# Side chains at the interface of a minibinder and a cupin protein

The starting design is an 88-residue minibinder directed at a cupin domain-containing protein from Planctomycetales.

Starting design: MSLDYYKNRKWIFVNIFVKKGKKTLIIPMLFAAKEGTDELTKEALERVKKKYKEAKEEYKDDPDVKIILTKASNAVEPENAELYRVKI

Target: MAATAALGFSASSASANPSADPSAPLDAQALEHLVVSVDDVPTAQFEWGTLKWMLSADQSPGAEQTLGICQIFPGKINPLHYHPNCEEILYMIAGRGRHRLGDESVELTPGMAIRIPQNVHHNLENIGWETILCLVSFSTGDRKMVHVQ

Computed backbone of the complex, before any changes:
């Protein structure tokens, strides 16, 4: 099968976003910004856990979403915050957490997802003895956040 | 074609902090450095300048707002990173 021809390697100008025409081939330089490995991105370290920012519009020009990998250490809780410009979806891969959503809280275990609406105060507490591992996604490539206190 | 753009790159955290009272709005950015260096690419610098200009314009009439631009060239989260101060 001619997969290389289907990818359309041409000398066209660089663009991170695909053409609006679904039949148009991707630019080769744009492809370089579309695939990233967790091994290549840095780990942001905190007293409560870690974050790895896999993709955003800063890393992959034109991206309309942000994806990260989050760890929360046993007995820790990330800072209370909200996002003024996007919603978030969090998917639990491992561990056991208590997720605050506004004035409510819910227990999250592996395989559960939570939607965090824009402007809603939230955080996640690790109430288990294993490190929480979760994916976080945002409906913008240019997420903002507001810490309270 | 190579899908190795991010391989063996240094990384640069850039933050714009917009502070008023007890609230801090954070506009976080993370860039792969120019290959073989610890410097922002031209494209990354233009994105930083654009977001900083937009923040300054949005809050230009509020004297209680402080806007701080910081840069760190390591994997440490921005609140723990080395800081540059930019005159507003």
């Amino acid at each position: 099968m001619a997969a290389t021809a289907a990818l359309g390697f041409s000398a066209s100008s660089a663009s991170a976003n695909p053409s609006a025409d679904p039949s148009a081939p991707l630019d080769a330089q744009a492809l370089e910004h579309l695939v990233v490995s967790v091994d290549d991105v840095p780990t942001a370290q905190f007293e409560w856990g870690t974050l790895k920012w896999m993709l955003s519009a800063d890393q992959s020009p034109g991206a309309e979403q942000t994806l990260g990998i989050c760890q929360i250490f046993p007995g820790k809780i990330n800072p209370l915050h909200y996002h003024p410009n996007c919603e978030e979806i969090l998917y639990m891969i491992a561990g056991r957490g208590r997720h605050r959503l506004g004035d409510e809280s819910v227990e999250l275990t592996p395989g559960m997802a939570i939607r965090i609406p824009q402007n809603v105060h939230h955080n996640l507490e690790n109430i288990g003895w294993e490190t929480i591992l979760c994916l976080v996604s945002f409906s913008t490539g240019d997420r903002k956040m507001v810490h309270v206190q | 074609m190579s899908l190795d753009y991010y391989k063996n790159r240094k990384w640069i955290f850039v933050n714009i902090f917009v502070k008023k009272g007890k609230k801090t709005l954070i506009i976080p950015m993370l860039f792969a450095a120019k290959e073989g260096t610890d410097e922002l690419t031209k494209e990354a610098l233009e994105r930083v300048k654009k977001k900083y200009k937009e923040a300054k314009e949005e809050y230009k009439d509020d004297p209680d707002v402080k806007i701080i631009l910081t840069k760190a060239s390591n994997a440490v989260e921005p609140e723990n990173a080395e800081l540059y101060r930019v005159k507003i």

The binder's second strand pairs with the target's C-terminal strand, forming backbone hydrogen bonds to Met145 and His147. Its first strand lies over the target's Pro42 and Ala44, and its N-terminal loop rests along the target's Leu31 to Val36. From a binder helix, Arg47 and Lys51 form salt bridges with the target's Asp58 and Asp142.

All structures and outcomes here are computed, and none comes from an experiment. Each candidate makes substitutions in the working design, the best binder so far, and is compared with it.

## I26L/K51R

The binder's Ile26 lies against the target's Met145 and His147, while Lys51 pairs with its two aspartates. Can leucine and arginine stand in for them?

Predicted binding is much weaker, and the binder cannot be placed reliably. Conserving hydrophobicity and charge is not enough, though either substitution could be responsible.

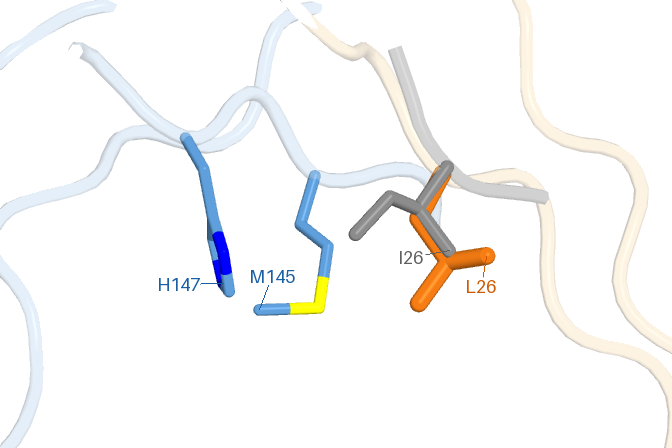
I26L is overlaid on the earlier pose near Met145 and His147, with the old side chain gray, the new one orange and target residues blue. Each close-up shows one of several predicted models, with close polar atoms joined by dashes; a bond that most other predictions lack is treated as absent in the text.

## I26S

Ile26 also hydrogen-bonds through its backbone to the target's Met145. What happens with a small, polar serine here?

The candidate is predicted to bind worse. The backbone bond survives, but the side-chain contacts with Met145 and His147 disappear, as do contacts elsewhere with the target's Ala44 and Arg143. Isoleucine probably supplies a nonpolar surface that backbone pairing cannot replace.

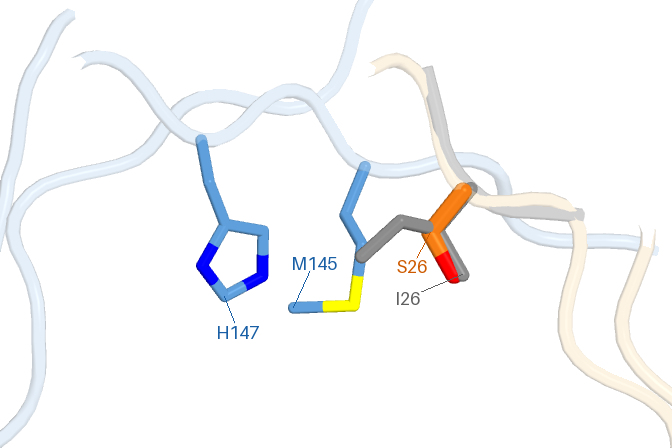
I26S is shown with the target's Met145 and His147.

## I27Y

Next along the strand, Ile27 touches the target's Lys144. How does tyrosine fare?

The modelled interface improves, and this becomes the working design. Tyr27 still meets Lys144, whose long aliphatic stem may suit an aromatic face. Elsewhere, the binder's Lys22 gains a backbone hydrogen bond to the target's Gln149, Lys23 reaches Val146, and Ala75 reaches Ala44, suggesting that the whole binder settles more fully.

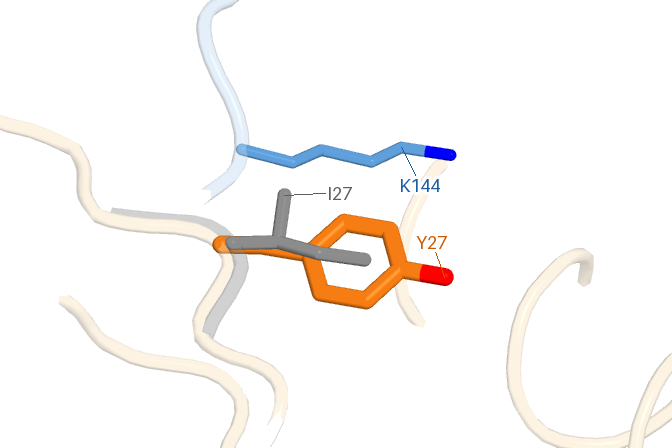
I27Y is shown beside the target's Lys144.

## L25F

The binder's Leu25 sits against the target's Lys144 and Val146. What does an aromatic ring do here?

It is predicted to be very harmful, leaving no dependable bound arrangement. The space beside the paired strands may be too tight for phenylalanine.

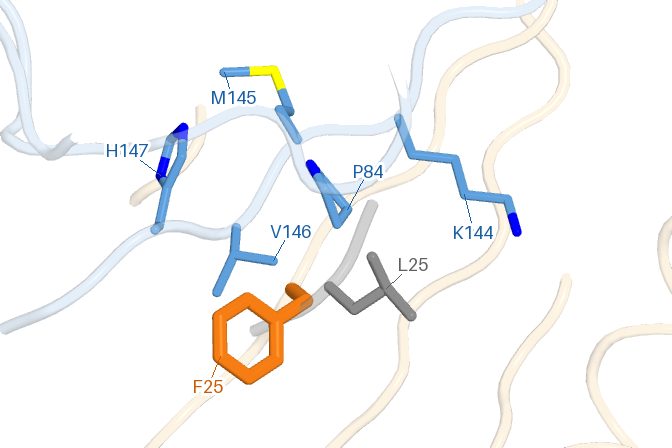
L25F is overlaid on the earlier pose near the target's Pro84, Lys144 and Val146.

## M29F

The binder's Met29 leans on the target's Asp58. Can phenylalanine take its place?

The modelled interface deteriorates sharply, and the binder's position becomes uncertain. A flexible methionine may fit beside this charged residue where a rigid ring cannot.

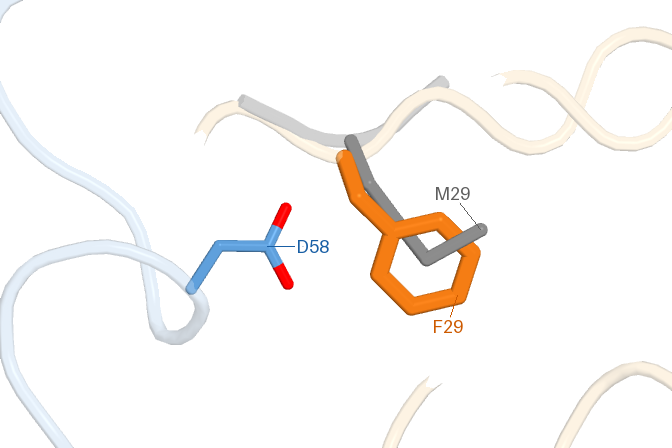
M29F is overlaid on the earlier pose beside the target's Asp58.

## L3R/K23R/L25A

In the working design, Leu3 touches the target's Val35, Lys23 its Val146, and Leu25 both Lys144 and Val146. What follows from two arginines and an alanine?

Binding is predicted to be far weaker. Arg23 gains a hydrogen bond to the target's Tyr82, but Arg3 and Ala25 only graze the surface, the binder shifts, and the backbone bond to Gln149 is lost. Reduced hydrophobic contact is a plausible cause, though no substitution is isolated.

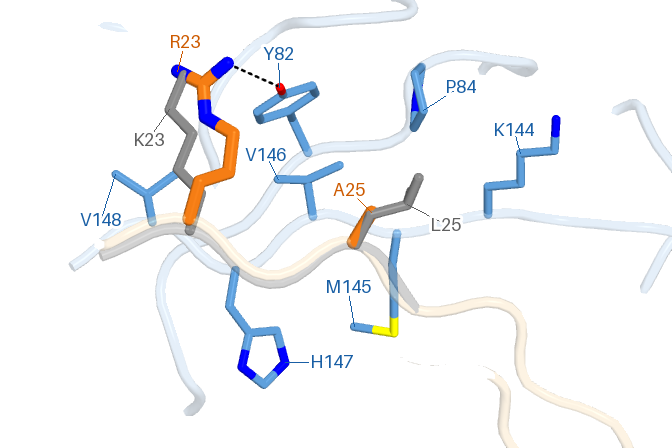
K23R and L25A are shown with the target's Tyr82 and its segment from Lys144 to Val148.

## L3Q/L25I/K51A

Leu3 and Leu25 make those same nonpolar contacts, and Lys51 bridges to the target's aspartates. How do glutamine, isoleucine and alanine compare?

The combination is expected to hurt badly, and no convincing complex emerges. It adds polarity, moves a branch point and removes a charge, and these effects cannot be separated.

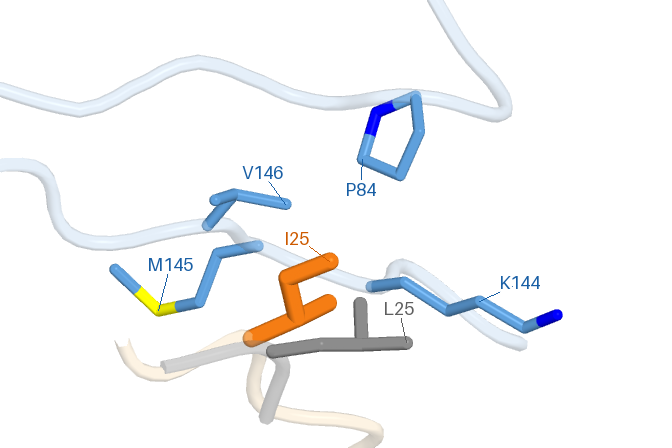
L25I is overlaid on the earlier pose near the target's Pro84, Lys144 and Val146.

## I26F/L30F

Ile26 covers the target's Met145 and His147, while Leu30 touches its Pro42 and makes a backbone hydrogen bond with Asp58. What if both become phenylalanine?

This candidate is predicted to bind much worse. Phe26 keeps its neighbours, but Phe30 trades Pro42 for the target's Trp53. The Gln149 backbone bond, the Arg143 contact and Lys51's salt bridge to Asp58 all go, so the added bulk may disturb how the strand sits.

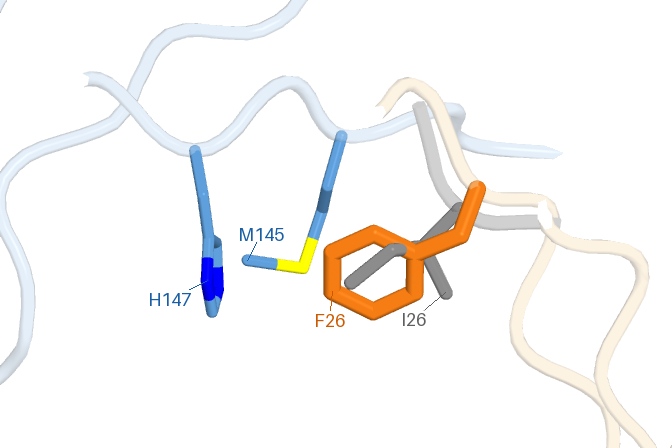
I26F is shown with the target's Met145 and His147.

## F13Y/A75P

The binder's Phe13 rests on the target's Pro42 and Ala44, and its loop residue Ala75 meets Ala44 and Phe46. What do tyrosine and proline bring?

Predicted binding is stronger, and both are carried forward. Tyr13 only brushes the target from Pro42 to Ala44, Pro75 keeps alanine's partners, and the binder's Tyr6 gains contact with Gln59. Proline may stiffen the loop against a nonpolar patch, but the credit belongs to the pair.

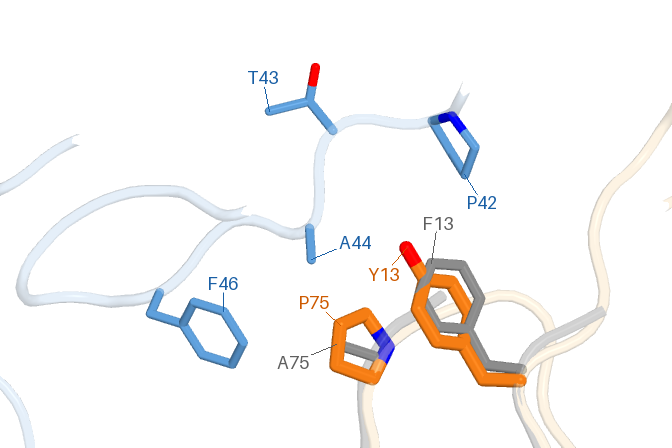
F13Y and A75P are shown with the target's Pro42, Thr43, Ala44 and Phe46.

## K7F

The binder's Lys7 lies against the target's Asp40. How does phenylalanine behave there?

The substitution is expected to hurt greatly, and the binder has no well-defined placement. An exposed carboxylate is probably a better neighbour for an amine than for a hydrophobic ring.

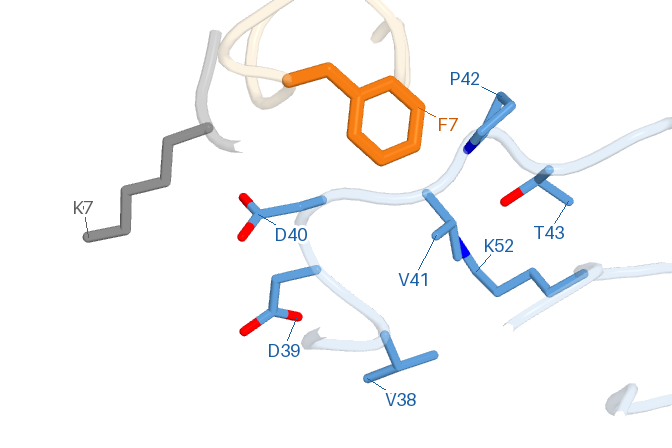
K7F is overlaid on the earlier pose near the target's Asp39, Asp40 and Val41.

## Y13K/I26A/L30M

Tyr13 skims the target around Pro42, Ile26 lies on Met145 and His147, and Leu30 meets Pro42 and Asp58. What comes of lysine, alanine and methionine?

Predicted binding falls steeply, with no trustworthy complex to inspect. Shortening residue 26 echoes the serine candidate, although the other substitutions may contribute.

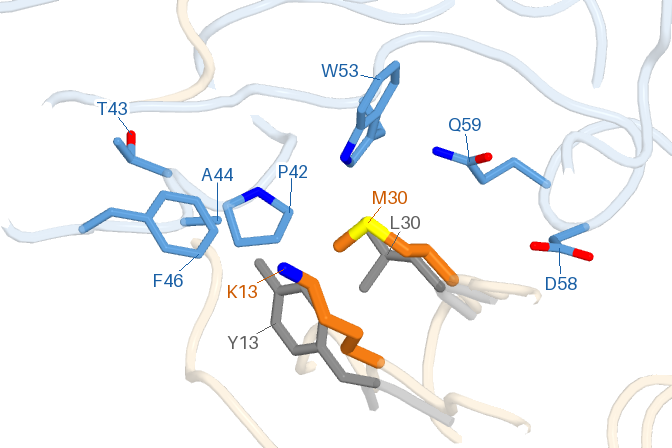
Y13K and L30M are overlaid on the earlier pose near the target's Pro42, Ala44, Trp53 and Asp58.

## Y6F/K51F

Tyr6 touches the target's His33, Val36 and Gln59, hydrogen-bonding to the last one's backbone, while Lys51 now bridges only to Asp142. What does phenylalanine do at both sites?

The pair is predicted to be harmless but no better, so the working design stands. Both rings keep their neighbours while giving up the polar interactions, and the binder's Trp11 loses contact with the target's Val41. Neither the hydrogen bond nor the salt bridge appears essential here.

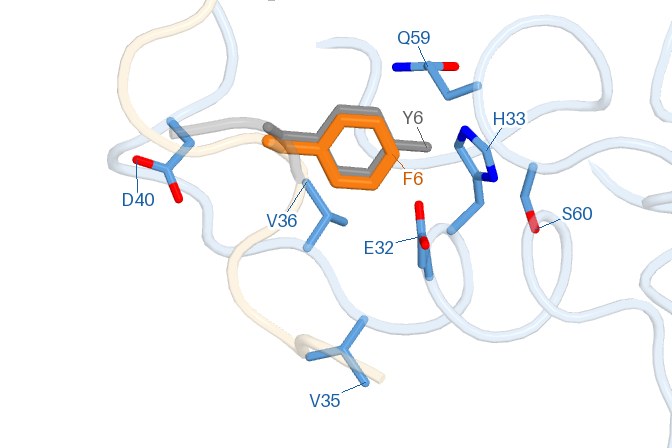
Y6F is shown with the target's His33, Val36 and Gln59.

## Y27F/K51F

Tyr27 lies along the target's Lys144, and Lys51 pairs with its Asp142. What if these two become phenylalanine?

The modelled interface deteriorates severely, and the binding arrangement is unresolved. Since K51F was tolerated alongside Y6F, suspicion falls on losing the hydroxyl of Tyr27, or on this particular combination. The contacts show no hydrogen bond that would explain it.

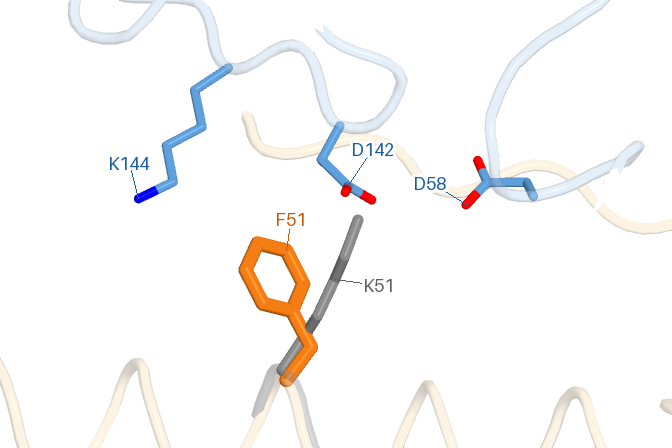
K51F is overlaid on the earlier pose near the target's Asp58, Asp142 and Lys144.

## L30F

Leu30 touches the target's Pro42 and bonds through the backbone with Asp58. What does phenylalanine do on its own?

It is predicted to be harmful. Phe30 retains the backbone bond but leaves Pro42 for the target's Trp53 and Gln59. Leucine seems to fit better, and this substitution may account for part of the loss with I26F/L30F.

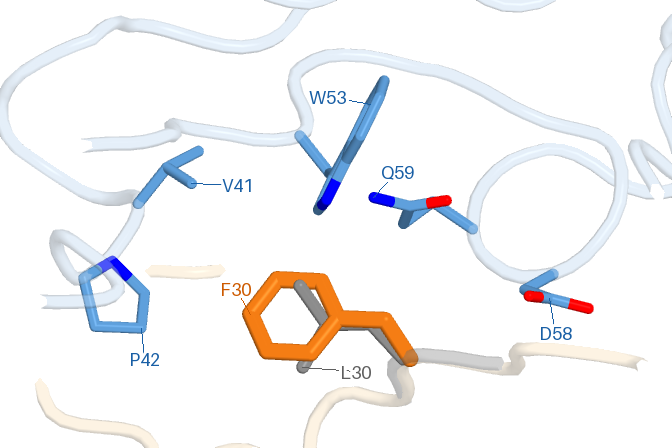
L30F is shown with the target's Pro42, Trp53, Asp58 and Gln59.

## Y6F/K19F/K23E

Tyr6 meets the target's His33, Val36 and Gln59, Lys19 has no lasting target contact, and Lys23 now just grazes Tyr82 and His147. How do two phenylalanines and a glutamate fare?

The candidate is predicted to bind better and becomes the working design. Glu23 hydrogen-bonds to the target's Tyr82 and touches Val146, Phe6 keeps its neighbours, and Phe19 still makes no steady contact. The binder's Lys7 gains a salt bridge to Asp40, while Arg47 loses some contact with Asp58. The new polar interactions may help, but no single substitution can claim the gain.

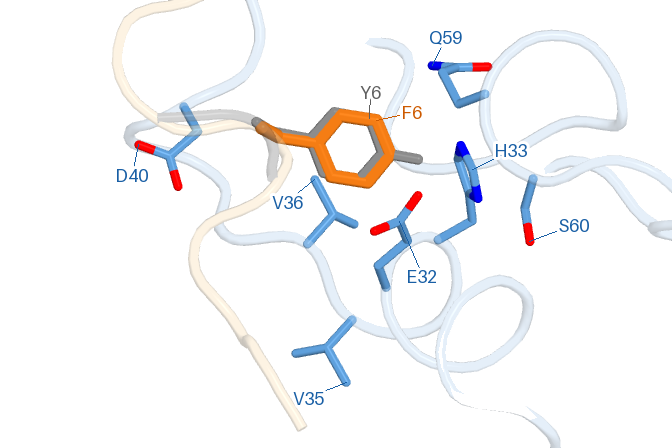
Y6F is shown among the target's His33, Val36, Asp40 and Gln59.

## F6K

Phe6 lies against the target's His33, Val36 and Gln59. What happens when it becomes lysine?

Predicted binding is essentially unchanged, and Phe6 stays. Lys6 leaves those partners and only brushes the target's Asp40. The binder's Lys7 loses its salt bridge and Tyr5 its contact with His33, while Arg47 regains contact with Asp58. The contacts do not explain why these losses cost so little.

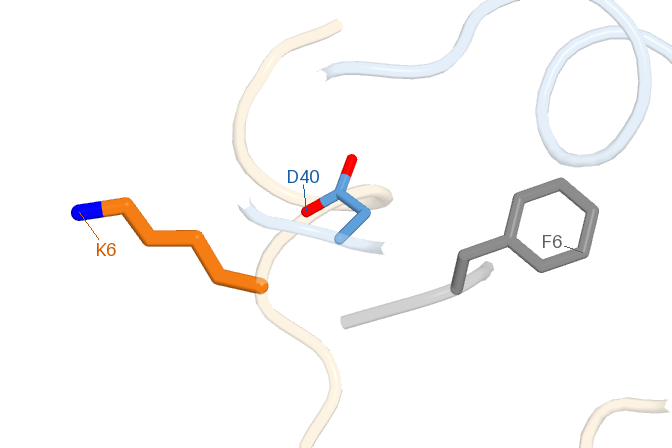
F6K is shown near the target's Asp40, with the old binder overlaid on the new pose.

## What this target wants

The best design carries Y6F/F13Y/K19F/K23E/I27Y/A75P. It is predicted to bind far better than the start, with a confidently modelled interface.

Final design: MSLDYFKNRKWIYVNIFVFKGKETLIYPMLFAAKEGTDELTKEALERVKKKYKEAKEEYKDDPDVKIILTKASNPVEPENAELYRVKI

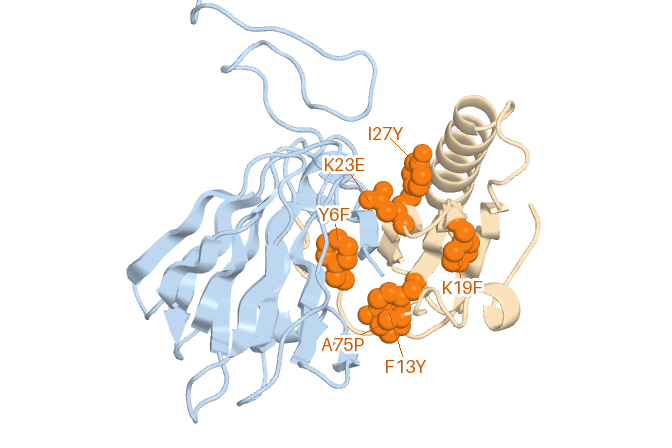
The final complex shows the target in pale blue and the binder in pale orange, with side chains that differ from the start as orange spheres.

The predictions favor a binder strand paired with the target's Met145, His147 and Gln149. Its side chains are best left aliphatic at Leu25, Ile26 and Leu30, and flexible at Met29. Tyrosine at binder position 27, beside the target's Lys144, is the one substitution predicted to help on its own.

Around that strand, the predictions favor Tyr13 and Pro75 together over the target's Pro42, Ala44 and Phe46, and Lys7 beside its Asp40. Glu23, facing the target's Tyr82, is supported only as part of a group. The binder's Arg47 and Lys51 complement Asp58 and Asp142, although Arg47 is untested and Lys51 can be replaced in one context. Binder position 6 appears permissive.

The predictions argue against phenylalanine at binder positions 7, 25, 29 and 30, against a small polar residue at 26, and, less certainly, against removing the hydroxyl at 27. Along the paired strand, they favor side chains matched in shape to each site over added hydrophobic bulk.